# Variants of a minibinder against an Amycolatopsis DUF6292 domain-containing protein

The target was a DUF6292 domain-containing protein from Amycolatopsis.

Target sequence: MISRTNGHERELVLHHRLPAYLAAVSTAVGVGVESCAADFGNPASAYIALDTRLPRYPGRDVALLWDERHGWAAVVEHDSGQDLLVVAYLGGELVPGPQRLARFLAAVWRGDVPAVPVAPVLHDGEAVLLDGLRRYRPDDWQWPR

Starting binder sequence: SEDEAGLRSVIRQIDELTARLDALSADPAPVLDDLERRMAALKERLRRLRAESDDPALYEEAERKLKLFFQRSMAAYFRVEREARR

In silico complex, binder last:
């Protein structure tokens, strides 16, 4: 059972550091903070809308999804927006550096990644999440309204 | 049981809100805000039911639907914002 103190620290880190991380990733993948959204719940999740289309899914909107249980994934809009189809999971680290996301997206664009390269990663690691976010400074970022 | 009825009611309400999200077409921003508020209330209700649930599969189904709704509402929000900039 999560203590009150752990919940408080989690809230501070997520509200101040996760947006800074998402801003860095969004820049690395060629969009900006205006294309980002986050849910600071438990589990936390995020969404980055992309302007680029994938050659294998013409006419479909593309996004990067993140959540603290599965990490990053590339998705396309499916069935007139009724669902999101996962094209690939990044795998590995929960909070990878922004340039790894840019390389991941390039690999997805080329078709160099399996549709599901790794089974969804279940991170039982609030500490892993919070540690990975510590390098992202809150003073370098202002969340759009 | 009463707990199962509570979980099924939450699932039905999630499905109804999801269907409304799918039907959005014109100037949906106020409707999206309302849908998200209603879903947040269901998320809180679901958390309370977890402590008393005897049906973990049904609880997991409700959690999965809630997560998909938030993801799809984010997609809808950005789709609408893009179209409004024309």
């Amino acid at each position: 059972m999560i203590s009150r103190t752990n919940g408080h620290e989690r809230e501070l880190v997520l509200h101040h550091r996760l947006p800074a991380y998402l801003a860095a990733v969004s820049t690395a993948v060629g969009v900006g903070v205006e294309s980002c959204a986050a849910d600071f719940g438990n589990p936390a999740s995020a969404y980055i809308a992309l302007d680029t289309r994938l050659p294998r899914y013409p006419g479909r909107d593309v996004a990067l999804l993140w959540d603290e249980r599965h990490g990053w994934a590339a998705v396309v809009e499916h069935d007139s927006g009724q669902d999101l189809l996962v094209v690939a999971y990044l795998g590995g680290e929960l909070v990878p550096g922004p340039q790894r996301l840019a390389r991941f997206l390039a690999a997805v664009w080329r078709g160099d990644v399996p549709a599901v390269p790794v089974a969804p990663v279940l991170h039982d690691g609030e500490a892993v999440l919070l540690d990975g976010l510590r390098r992202y400074r809150p003073d370098d970022w202002q969340w759009p309204r | 049981s009463e707990d199962e009825a509570g979980l099924r009611s939450v699932i039905r309400q999630i499905d109804e809100l999801t269907a409304r999200l799918d039907a959005l077409s014109a100037d949906p921003a106020p409707v999206l805000d309302d849908l998200e508020r209603r879903m947040a209330a269901l998320k809180e209700r679901l958390r309370r039911l977890r402590a008393e649930s005897d049906d973990p599969a049904l609880y997991e189904e409700a959690e999965r639907k809630l997560k998909l709704f938030f993801q799809r509402s984010m997609a809808a929000y950005f789709r609408v914002e893009r179209e409004a900039r024309r």

All structures and binding effects described here were computed, and none is an experimental measurement.

(1) The first candidate carried R79K+R82L in helix 3. Binder Arg79 had formed a salt bridge with target Glu77, while binder Arg82 had paired with target Asp61, close to the like charge of target Arg53. The mutations were predicted to disfavor binding, and the starting design remained the incumbent. No reliable bound arrangement emerged. Disrupted charge pairing was a plausible cause, although neither mutation was tested alone.

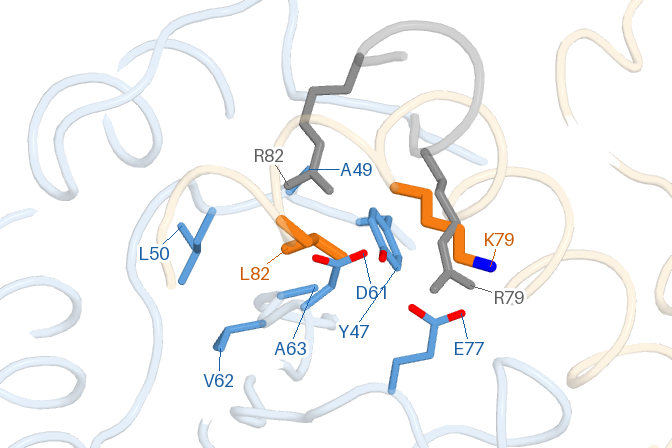
R79K+R82L overlaid on the incumbent's pose, with old side chains in gray, new ones in orange and target residues, including Asp61 and Glu77, in blue. These views use one predicted model apiece and draw its polar contacts as dashes; the text counts only contacts that most of the models share.

(2) R72E reversed the charge of a helix 3 arginine that had rested against target Gln82 and hydrogen-bonded to its backbone. The predicted effect on binding was detrimental, and the mutation was dropped. The candidate could not be placed with confidence, perhaps because glutamate cannot replace arginine as a hydrogen-bond donor and would be repelled by nearby target Asp83.

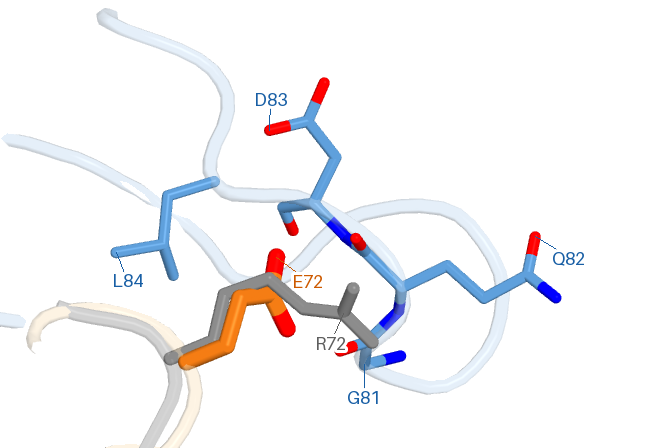
R72E overlaid on the incumbent's pose, beside target Gly81, Gln82, Asp83 and Leu84.

(3) L66S put a small polar residue in place of a helix 3 leucine that had no consistent target contact. With it, the binder was predicted to bind far better, and the candidate became the incumbent. Ser66 only grazed target Asp39. Elsewhere, binder Arg72 gained a salt bridge with target Asp83, and binder Glu63 and Arg82 settled against target Pro43 and Asp61, respectively. Binder Phe78 lost contact with target Cys36 and Ala37. The benefit therefore seemed indirect, possibly reflecting a shift in how the helix sat.

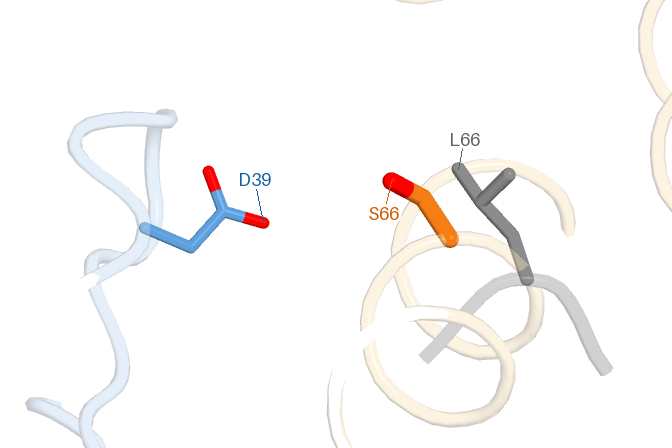
L66S beside target Asp39.

(4) F70Y added a hydroxyl to a helix 3 ring that had lain against target strand residues Ala37, Ala38, Asp39, Ser45, Ala46 and Tyr47. The complex was predicted to be far less stable, so Phe70 was retained. Modelling gave no dependable pose. The closely fitting, partly nonpolar site probably had little room for a hydroxyl, a group that is also costly to bury without a partner.

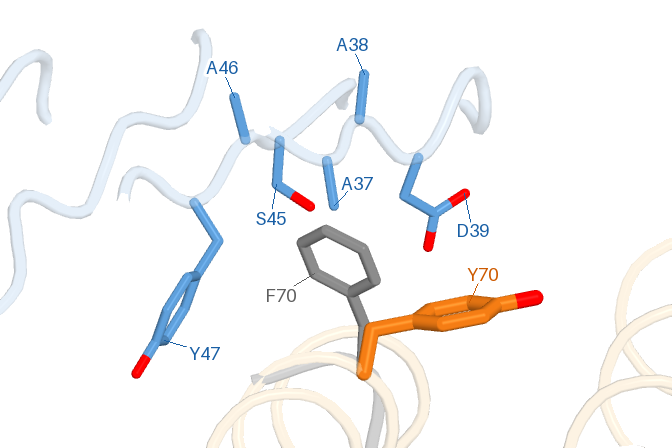
F70Y overlaid on the incumbent's pose, among target Ala37 to Asp39 and Ser45 to Tyr47.

(5) Y59H replaced a helix 3 tyrosine that had brushed target Asn42. The mutation had an essentially neutral influence on predicted binding and was not kept. His59 made no persistent contact, while binder Glu63 gained a salt bridge with target Arg69. The tyrosine's light contact appeared dispensable.

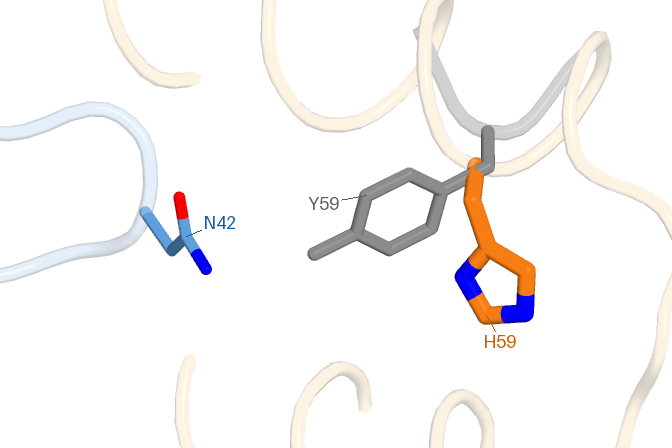
Y59H near target Asn42.

(6) R50T shortened and neutralized a helix 2 side chain that had also just reached target Asn42. Its computed effect on binding was about neutral, and the incumbent stood. Thr50 had no steady target partner. Binder Glu63 paired with target Arg69 and binder Lys67 hydrogen-bonded to target His70, but these additions apparently brought little net benefit.

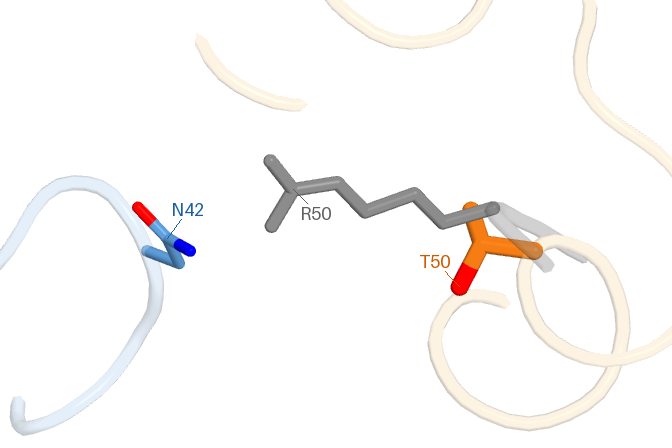
R50T near target Asn42.

(7) D22A removed a helix 1 carboxylate that had lightly touched target Gln82. The resulting binder was expected to bind better and became the incumbent. Ala22 touched the same glutamine just as lightly, so the contacts did not explain the gain. Alanine may have stabilized the helix or eased repulsion from an acidic part of the target.

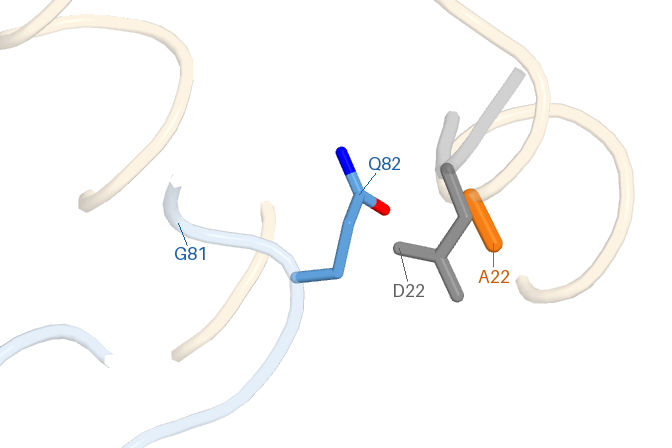
D22A beside target Gly81 and Gln82.

(8) L21D introduced a charge at the adjacent helix 1 position, where leucine had skimmed target Gln82. The modelled complex was about as stable as before, and Leu21 stayed. Asp21 lay against that glutamine and hydrogen-bonded to it, a gain perhaps offset by the poor helix-forming tendency of aspartate.

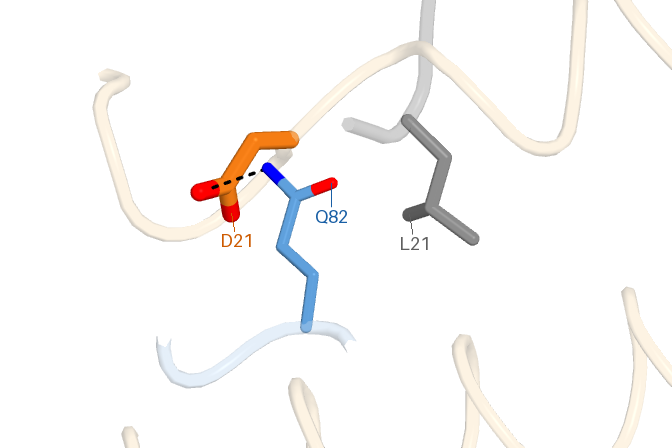
L21D beside target Gln82.

(9) S25G+R64E altered a loop serine and a helix 3 arginine, neither of which had held a target contact. Together the mutations were predicted to favor binding, and both were carried forward. Gly25 stayed off the target, Glu64 just reached target Arg69, and binder Arg82 was no longer close to target Arg53. An acid plausibly suited the neighborhood of target Arg69 better than a base, but its contribution could not be separated from the loop change.

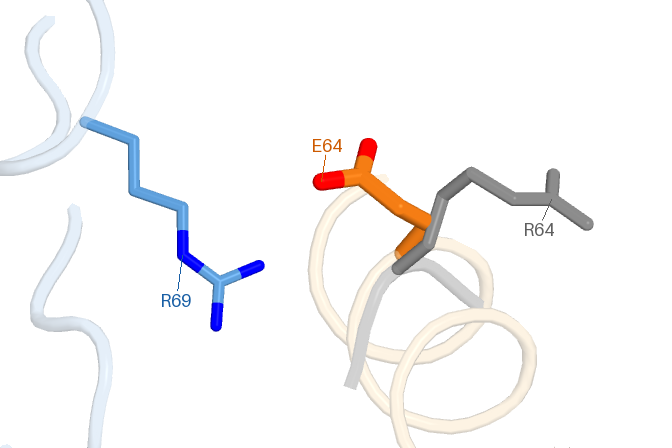
R64E near target Arg69.

(10) Q71R+R79A changed two helix 3 residues: Gln71 had leaned on target Leu65, and Arg79 had paired with target Glu77. The modelled effect on binding was detrimental, and neither was kept. Arg71 still met target Leu65, whereas Ala79 made only glancing contact with target Asp61 and Glu77. Binder Leu21 and Lys67 gained contacts, and binder Arg72 lost its packing against target Asp83. The missing salt bridge at position 79 was a likely cost, though Q71R may have contributed.

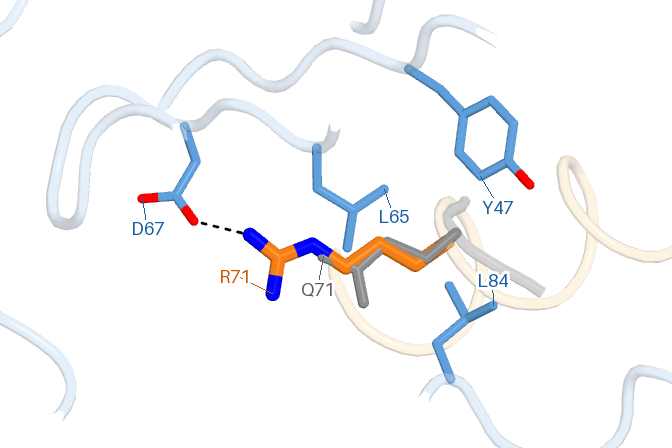
Q71R among target Tyr47, Leu65, Asp67 and Leu84.

(11) F78L substituted a smaller, branched side chain for the helix 3 ring that had covered target Ser35, Tyr47 and Ala49. With leucine there, the binder was predicted to bind far worse, and Phe78 was retained. The candidate's placement on the target was uncertain. Hydrophobicity alone seemed insufficient at this strand surface, which probably needed the reach and flat face of the ring.

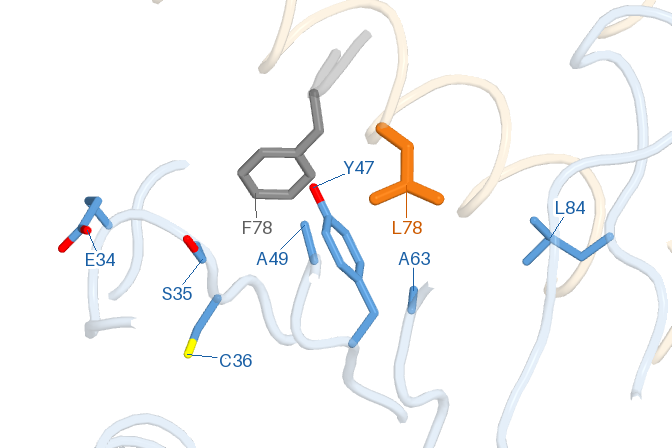
F78L overlaid on the incumbent's pose, with target residues including Ser35, Tyr47 and Ala49.

(12) K67R exchanged one basic residue for another in helix 3, where lysine had packed against target Asp67 in a salt bridge. Predicted stability of the complex was roughly unchanged, and Lys67 stayed. Arg67 reproduced both interactions, although binder Arg82 lost a hydrogen bond to the backbone of target Leu50. Positive charge appeared to matter more here than the shape carrying it.

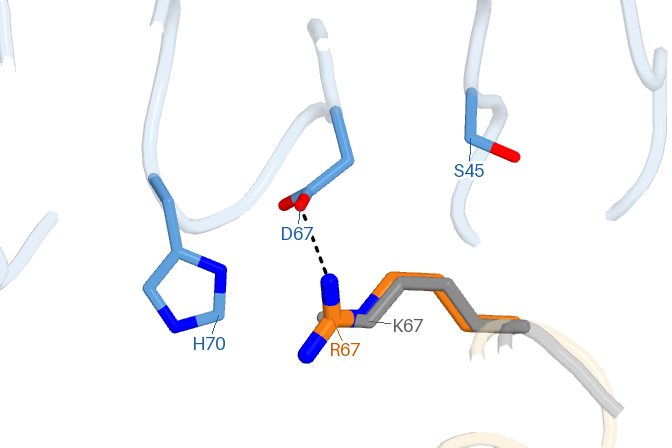
K67R beside target Ser45, Asp67 and His70.

(13) Y77F removed the hydroxyl from a helix 3 tyrosine that had rested on target Arg145. The mutation had little influence on computed binding and was not adopted. Phe77 did not sustain the contact, suggesting that it had contributed little.

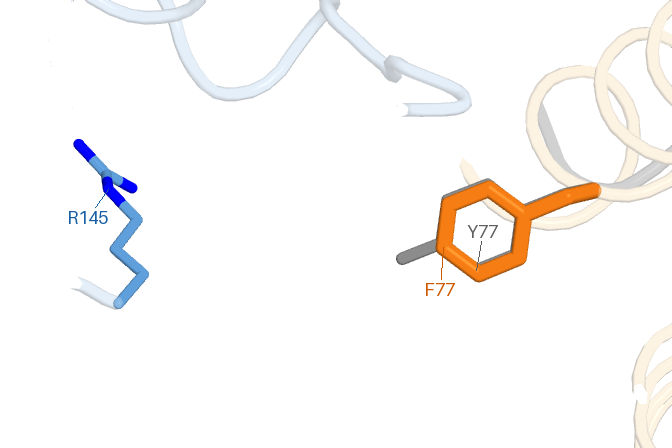
Y77F near target Arg145.

(14) Y77W instead enlarged the ring that had met target Arg145. The predicted effect on binding was about neutral, and Tyr77 remained. Trp77 preserved the contact. Since keeping it and losing it gave similar results, this position was probably peripheral.

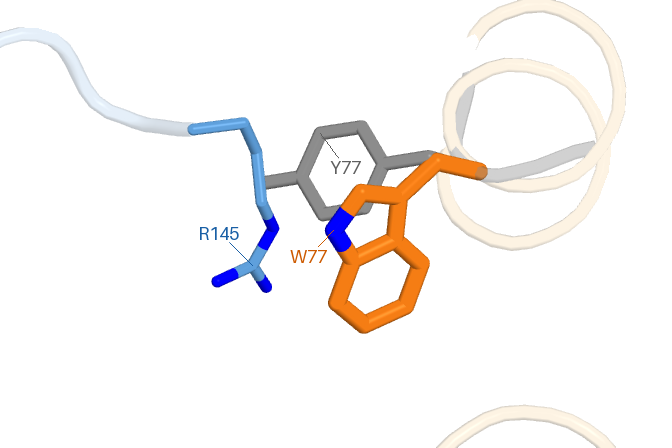
Y77W near target Arg145.

(15) Y59V placed a small, branched residue in helix 3, where the incumbent's tyrosine no longer touched the target consistently. With valine in place, the binder was expected to bind better, and the candidate became the incumbent. Val59 likewise made no lasting contact. Binder Glu63 moved from target Pro43 to Asn42, and binder Lys67 took up contact with that proline. Binder Glu60 lost a salt bridge with target Arg69, and binder Arg86 approached the like charge of target Arg53. These mixed changes offered no clear explanation.

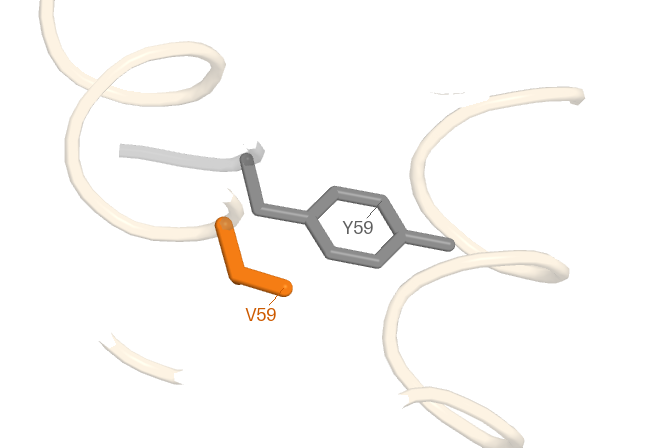
Y59V, with no target residue near enough to be drawn.

(16) F70Y was tested in this newer background, where Phe70 had still spanned target Ala37 to Asp39 and Ser45 to Tyr47. The complex was predicted to be less stable, and the incumbent stood. Tyr70 retained contact only with target Asp39. Binder Glu64, Gln71 and Met74 gained contacts with target Arg69, Asp67 and Ala38, respectively, without making up the loss. As in candidate 4, the hydroxyl probably kept the ring from seating.

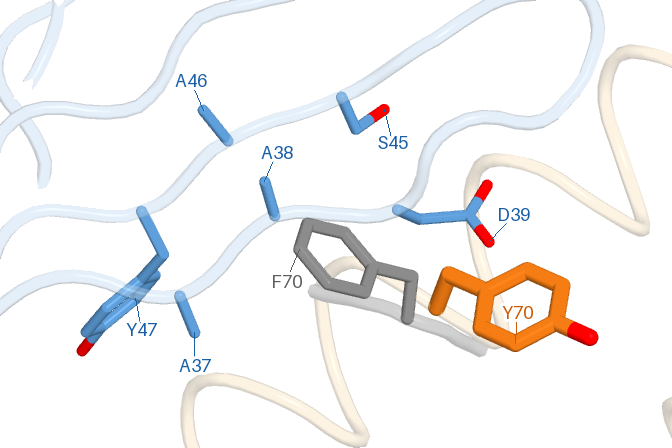
F70Y among target Ala37 to Asp39 and Ser45 to Tyr47.

The best design overall was candidate 15, which carried D22A+S25G+Y59V+R64E+L66S and was predicted to bind far better than the starting design, with a confidently modelled interface.

Final binder sequence: SEDEAGLRSVIRQIDELTARLAALGADPAPVLDDLERRMAALKERLRRLRAESDDPALVEEAEEKSKLFFQRSMAAYFRVEREARR

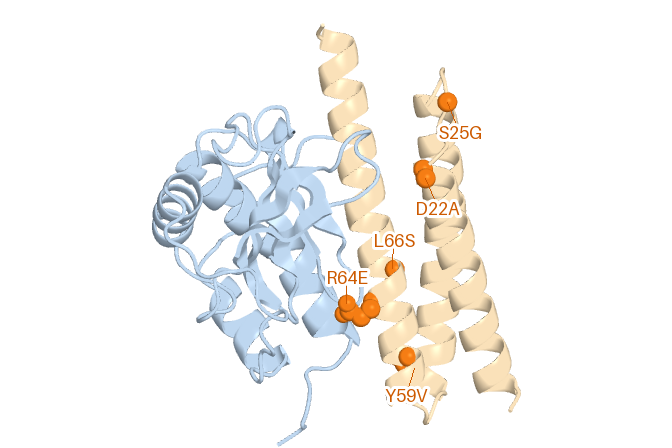
The final complex, with the target in pale blue, the binder in pale orange and side chains that differ from the start as orange spheres.

The predictions favored a binder that laid helix 3 across the target's strands, with phenylalanine at positions 70 and 78 and the nonpolar Met74 and Ala75 joining them around target Tyr47. Complementary charges surrounded this patch. Binder Lys43, Lys67, Arg72 and Arg82 paired with target Asp39, Asp67, Asp83 and Asp61, respectively, and binder Glu63 and Glu64 with target Arg69. Either lysine or arginine served at binder position 67. Binder Arg79, finally hydrogen-bonded to the backbone of target Gly81, seemed worth keeping, although it was never changed alone. At the margins, the predictions preferred the small binder residues Ser66, Ala22 and Val59, along with Gly25 and Glu64 as a pair. They argued against tyrosine at 70, leucine at 78, glutamate at 72 and both double mutations that removed Arg79.